Our starting design is a nanobody, modelled against a largely helical face of Mini-ribonuclease 3 from Bacillota.

The target reads: MKVQQINATTLAYLGDSVYEVYIREHLINSGNYKVDKLHKAATKYVSAKAQSMIITKLRASEFLTDEEEGAYKRGRNRHTNTLPKNTSPMTYKEATGFEALIGYLYMVGQNDRLAEIINKAIEIVG

The nanobody reads: QVQLQESGGGLVQAGGSLRLSCKASGITLRTYLVTWYRQAPGKERELVALIAIIDLTLTVDSVKGRFTISRDNVQNTVYLEMNNLKPEDTAVYYCNAFSRRLGLDYWGQGTQVTVSS

In silico complex, binder last:
Amino acid sequence: MKVQQINATTLAYLGDSVYEVYIREHLINSGNYKVDKLHKAATKYVSAKAQSMIITKLRASEFLTDEEEGAYKRGRNRHTNTLPKNTSPMTYKEATGFEALIGYLYMVGQNDRLAEIINKAIEIVG
Amino acid sequence: QVQLQESGGGLVQAGGSLRLSCKASGITLRTYLVTWYRQAPGKERELVALIAIIDLTLTVDSVKGRFTISRDNVQNTVYLEMNNLKPEDTAVYYCNAFSRRLGLDYWGQGTQVTVSS
């Protein structure tokens, strides 16, 4: 299946799961495999607020290729009739764009670049 | 009422195999991040393997190549296939179903795995 034929909502759902697994792998490798620490540490990376901050900084530093920027924008610009209750519309859209970017890179099989983007995300969060 | 029921544990010789099952009622595991944890005597509970909603899996290095996590959505069950078992794999194994979006975190009661030398 050509990735350009997968709608941005589907890529964002895929990316949400992919990103969460990669973050948990990072935390485990860092010694945060205990239940209490893992859940708390994961939240600071995978929350909509964190994802919005990450993608904003990636774009400001021109870290993304044109192809990747396109994947982000398609996710950000998707139309939705519902928004999460505790998240601003812009934060939600930016997080969805980030997830669509992650889903895109996973689907096209760019695993080295996916890891690079996620490692940069981890660096940004600190 | 939500229940996670682990089964398949027991006593096995080193080098042997077991398959653990985590069967759920009251929820559909397909929509949860499902994780196997284990706790050896005197140690903290540690992650062994997980399977995401899209069947993407993660297995920790100490069991990589020996343990495989899988999902059967028809049976609403997640499995942990354990091969080439070692005495250090001896632990109580727990199933966890987690939903970040719903804030739900369910645990089973555990199943004992004992690997004799």

I number each chain sequentially, without an antibody scheme. Every structure and every effect on binding comes from computation, not experiment.

The nanobody's CDR2 lays Leu50, Ile54, Leu56 and Leu58 along target Leu14, Val21, Arg24 and Glu25, while CDR1's Leu33 also leans on Arg24. From CDR3, Arg100 forms salt bridges with target Asp16 and Glu20, and Arg101 with Asp16. The framework joins in around target Ile28, Lys34 and Val35.

## Design 1: T31L and I54P

If I had to sum up the prediction for T31L with I54P in a word, it'd be "better". Binder position 31 makes no steady contact before or after. In CDR2, Pro54 keeps isoleucine's contact with target Leu14 and adds Tyr106, so its compact ring may suit this hydrophobic patch. Elsewhere, binder Arg45 gains a backbone hydrogen bond with target Val35, while binder Arg100 loses its bridge to Asp16. We can't divide the credit, and both swaps enter the working design.

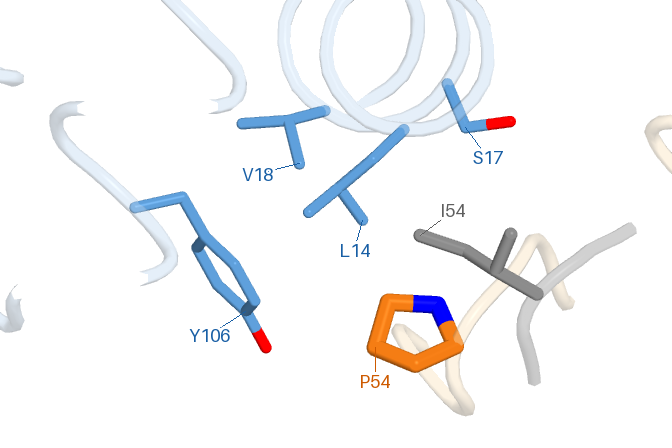
I54P near target Leu14 and Tyr106, with the old side chain gray, the new one orange and target residues blue. Each close-up shows one of several predicted models, with close polar atoms joined by dashes; some don't hold up in repeat predictions, and the text doesn't count them.

## Design 2: L58Y, F98R and R100P

Let's talk about L58Y, F98R and R100P. Together they badly hurt predicted binding, leaving no reliable placement. Binder Leu58 had rested against target Glu25, Phe98 had grazed Glu20 and Arg24, and Arg100 had engaged Glu20, Thr43 and Val46. Proline cannot form a salt bridge, and Arg98 might repel target Arg24, but neither swap is isolated.

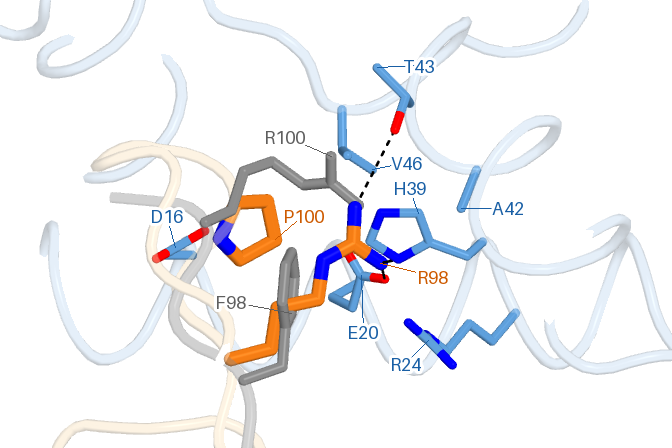
R100P and F98R near target Glu20, Arg24 and Val46.

## Design 3: L56P

Predicted affinity after L56P stands far below that of the working design. Binder Leu56 had nestled among target Val18, Val21 and Tyr106, and with proline the model finds no convincing fit. Perhaps this version of the nanobody depends on leucine's reach or its freer backbone.

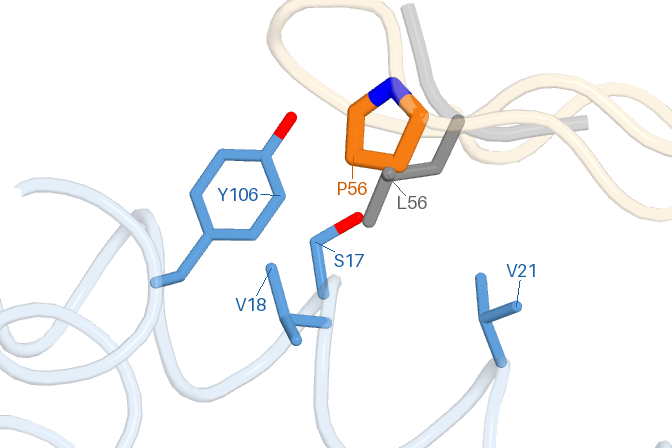
L56P near target Val18, Val21 and Tyr106.

## Design 4: L33E

In the L33E variant, the bond with the target is predicted to be much weaker than in the working design. Binder Leu33 had lain against target Arg24, so you might hope for a salt bridge, yet no dependable complex emerges. I suspect this spot needs nonpolar contact, and target Glu20 nearby could repel another acid.

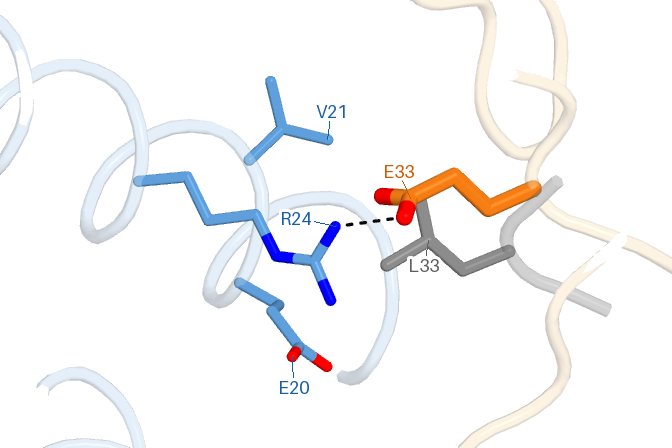
L33E near target Glu20, Val21 and Arg24.

## Design 5: R100S

The R100S change hurts predicted binding. Binder Arg100, though close to the like-charged target Arg24, had a salt bridge to Glu20, a hydrogen bond to Thr43 and contact with Val46. Serine hydrogen-bonds to Asp16 and Glu20, which apparently doesn't make up for the lost charge and reach.

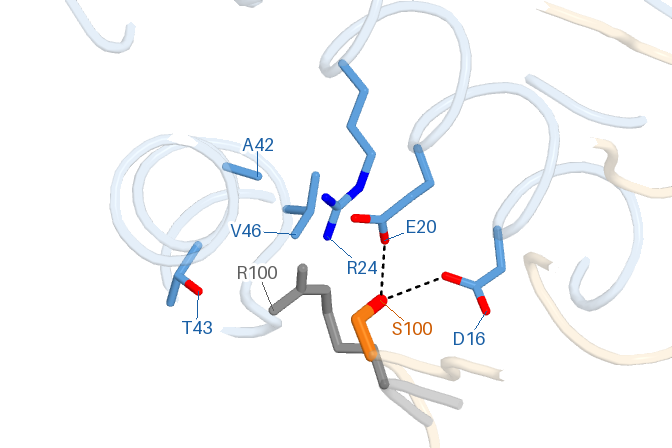
R100S near target Asp16, Glu20, Thr43 and Val46.

## Design 6: L56Q and L58F

In a word, the forecast for L56Q with L58F is "worse", and by a wide margin. The nanobody has no trustworthy position to inspect. Glutamine puts a polar group where binder Leu56 met target Val18, Val21 and Tyr106, and phenylalanine adds bulk where Leu58 met Glu25. Either could be responsible.

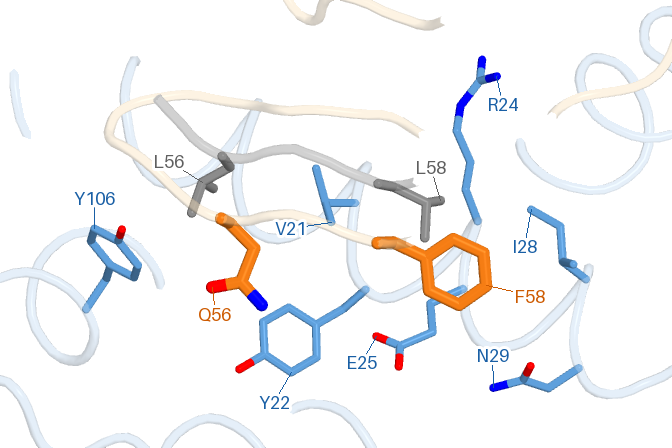
L56Q and L58F near target Val21, Glu25 and Tyr106.

## Design 7: P54R

Let's talk about P54R. It hurts predicted binding to the target. Binder Pro54 had sat against target Leu14 and Tyr106, whereas arginine only skims Leu14 and Met107. A long, charged side chain seems a poor match for that nonpolar surface.

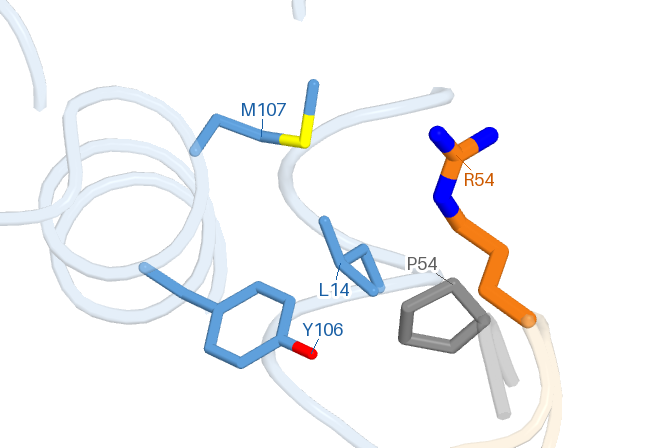
P54R near target Leu14, Tyr106 and Met107.

## Design 8: R100Y

Computed affinity after R100Y falls far below that of the working design, with no credible arrangement of the pair. Tyrosine cannot reproduce binder Arg100's salt bridge to target Glu20, and its rigid ring may fit badly where the flexible arginine reached Thr43 and Val46.

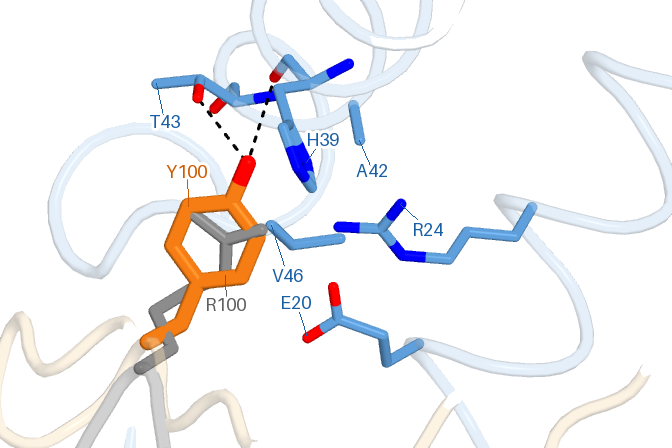
R100Y near target Glu20, Thr43 and Val46.

## Design 9: R101S

In the R101S variant, the modelled bond is about as strong as in the working design. Binder Arg101 had touched target Tyr13 but sat near the positive Arg78, and serine makes no steady contact. Losing a useful contact and a repulsion together may roughly cancel. We keep the arginine.

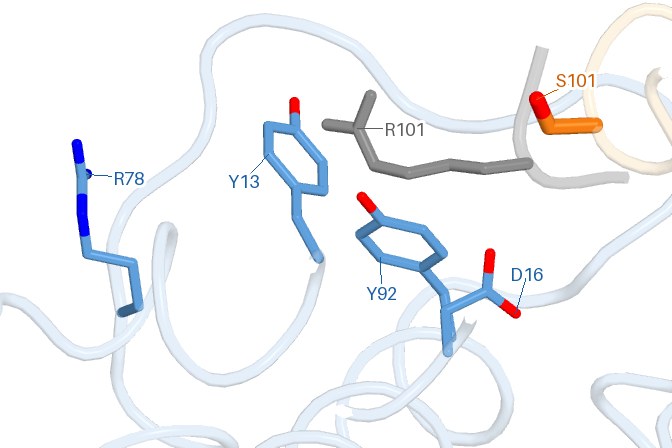
R101S near target Tyr13 and Arg78.

## Design 10: L33I, I53P and S99R

The combined L33I, I53P and S99R change helps predicted binding. Binder position 33 stays hydrophobic but shifts its contact from target Arg24 to Glu20. Pro53 keeps isoleucine's contact with target Tyr13 and now meets Ser17, including through a backbone hydrogen bond. Arg99 just brushes Tyr13, where serine had no steady partner. Proline may help shape CDR2, though no swap is tested alone. All three join the working design.

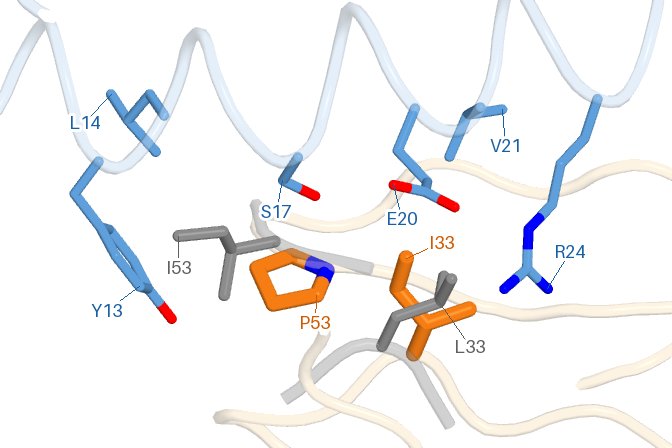
I53P and L33I near target Tyr13, Ser17, Glu20 and Arg24.

## Design 11: L31R and P54D

My verdict on the prediction for L31R with P54D would be "much worse". The model cannot place this nanobody with any assurance. Binder Leu31 had only grazed target Tyr13, while Pro54 had covered Leu14 and Tyr106. Charge at 54 again looks unsuitable, although Arg31 may share the blame.

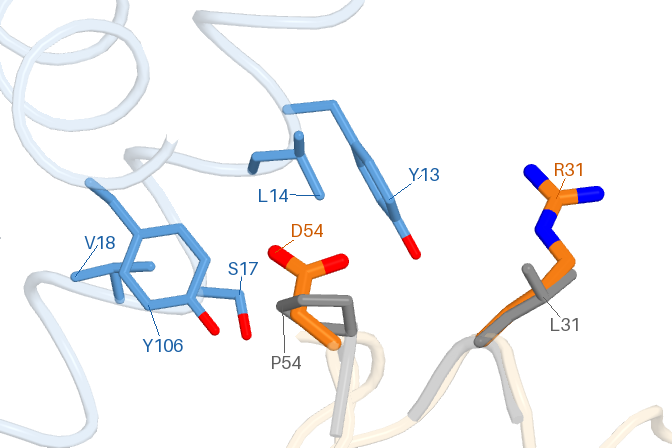
P54D and L31R, laid onto the earlier design's pose, near target Tyr13, Leu14 and Tyr106.

## Design 12: L31F and R101H

Now let's talk about L31F with R101H. The pair is predicted to hurt binding. Binder Phe31, like leucine, hardly meets target Tyr13. Arg101 by now has a hydrogen bond to target Gln51 and a salt bridge to Glu99, which histidine trades for a hydrogen bond to Asp16. Binder Leu47 also loses its backbone bond to target Tyr33. The lost bridge may matter, but the swaps aren't separated.

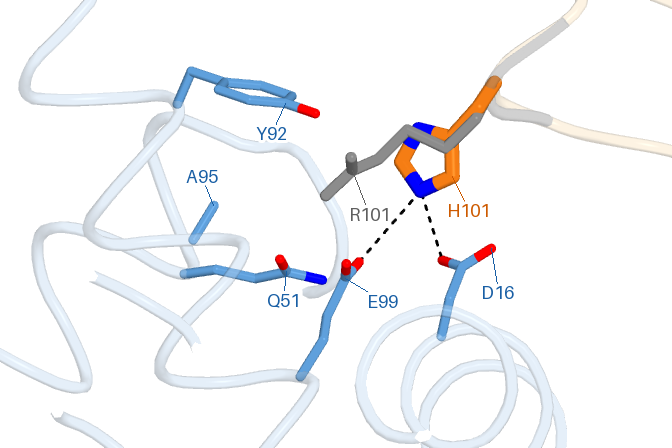
R101H near target Asp16, Gln51 and Glu99.

## Design 13: A52L and R100K

Expected affinity after A52L and R100K stands far below that of the working design, and the binding geometry becomes uncertain. Binder Ala52 had lightly touched target Ser17 and Val21, where leucine may be too large. Lysine keeps Arg100's charge but might not reproduce its bonds to target Glu20 and Thr43. We can't tell which matters.

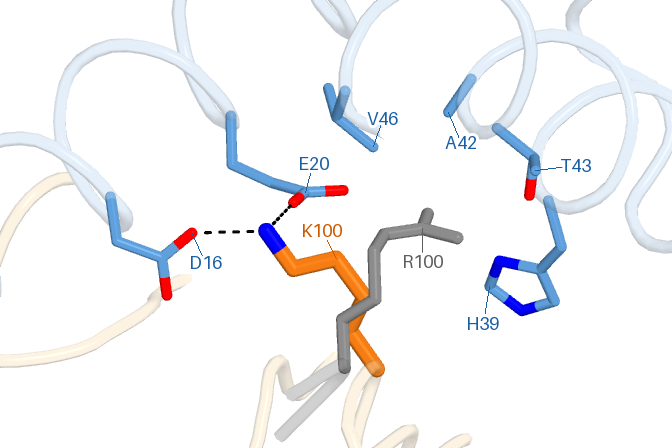
R100K near target Glu20, Thr43 and Val46.

## Design 14: F98D

In the F98D variant, the predicted bond is stronger than in the working design. Binder Phe98 had lain against target Arg24 and His39, and aspartate forms a salt bridge with Arg24 instead. Binder Arg99 also gains a hydrogen bond to the backbone of target Tyr13, while Arg100 gives up its bridge to Glu20. Pairing with Arg24's charge is the likely benefit, and Asp98 enters the working design.

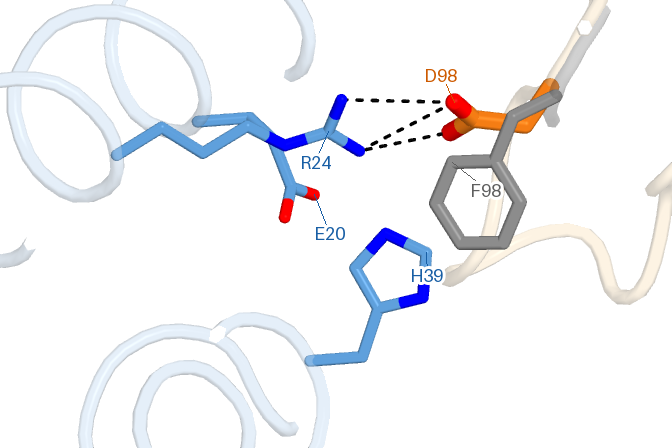
F98D near target Glu20, Arg24 and His39.

## Design 15: L31M, P53S and L102F

The combined L31M, P53S and L102F change sharply hurts predicted binding. Binder Leu31 now touches target Tyr13 and bonds to it through the backbone, and methionine loses both interactions. Ser53 only skims target Ser17, without proline's backbone bond. Position 102 trades a faint contact with target Tyr13 for one with Asp16. Binder Arg99 also loses its hydrogen bonds to Tyr13, suggesting that this whole corner loosens.

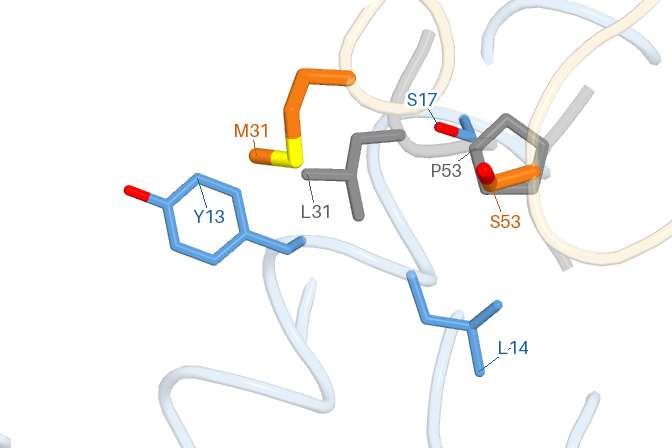
P53S and L31M near target Tyr13 and Ser17.

## Design 16: L58K and R99Y

Summing up the prediction for L58K with R99Y, I'd say "far worse", with no reliable complex. Binder Arg99 had lain against target Tyr13, hydrogen-bonded to it and formed a salt bridge with Asp16, a combination tyrosine cannot supply. Lysine replacing Leu58 might have paired with target Glu25, but its own effect is hidden here.

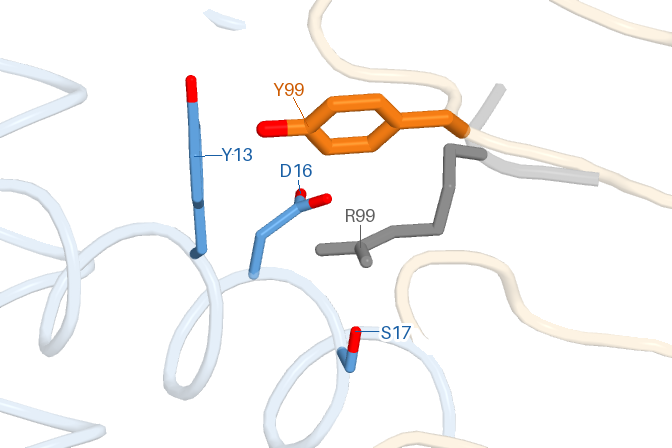
R99Y near target Tyr13 and Asp16.

## Design 17: L56P

Let's talk about L56P in the present working design. It leaves predicted binding about unchanged. Binder Pro56 keeps contact with target Tyr106 but loses Val18 and Val21, while binder Asp55 gains a hydrogen bond to Tyr106. This same swap was very costly earlier, so the intervening changes appear to make it tolerable. We keep the leucine.

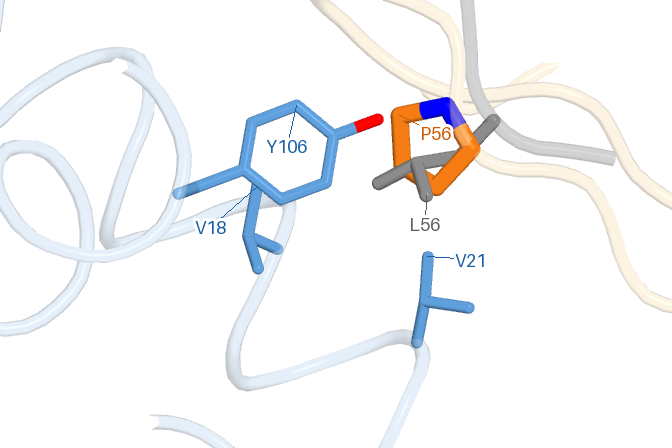
L56P near target Val18, Val21 and Tyr106.

## What this target wants

The best overall is design 14, carrying T31L, L33I, I53P, I54P, F98D and S99R. Its interface is modelled with confidence, and its predicted binding is far better than at the start.

Its sequence reads: QVQLQESGGGLVQAGGSLRLSCKASGITLRLYIVTWYRQAPGKERELVALIAPPDLTLTVDSVKGRFTISRDNVQNTVYLEMNNLKPEDTAVYYCNADRRRLGLDYWGQGTQVTVSS

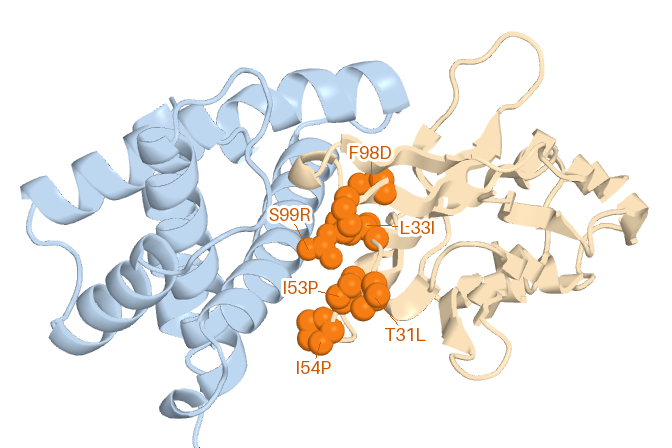
The whole final complex, with the target pale blue, the binder pale orange and side chains that differ from the start as orange spheres.

The predictions favor a largely nonpolar CDR2, with Pro53 at target Ser17, Pro54 at Leu14 and Tyr106, and leucines at 50, 56 and 58 along Val18, Val21 and Glu25. In CDR1, they favor Leu31 at target Tyr13 and an aliphatic residue at 33 beside Glu20 and Arg24, though several of these choices were only tested in groups. The unchanged framework holds the target around Ile28 and Tyr33 to Val35.

In CDR3, they favor well-placed charges: Asp98 for target Arg24, Arg99 for Tyr13 and Asp16, and Arg101 for Asp16 and Glu99, although that arginine was dispensable earlier. Arg100 ends up against target His39, and every design replacing it fared worse.

They argue against an acid at binder position 33, charge at 54 and replacing Arg100. And as proline at 56 shows, what a position tolerates can depend on the rest of the nanobody.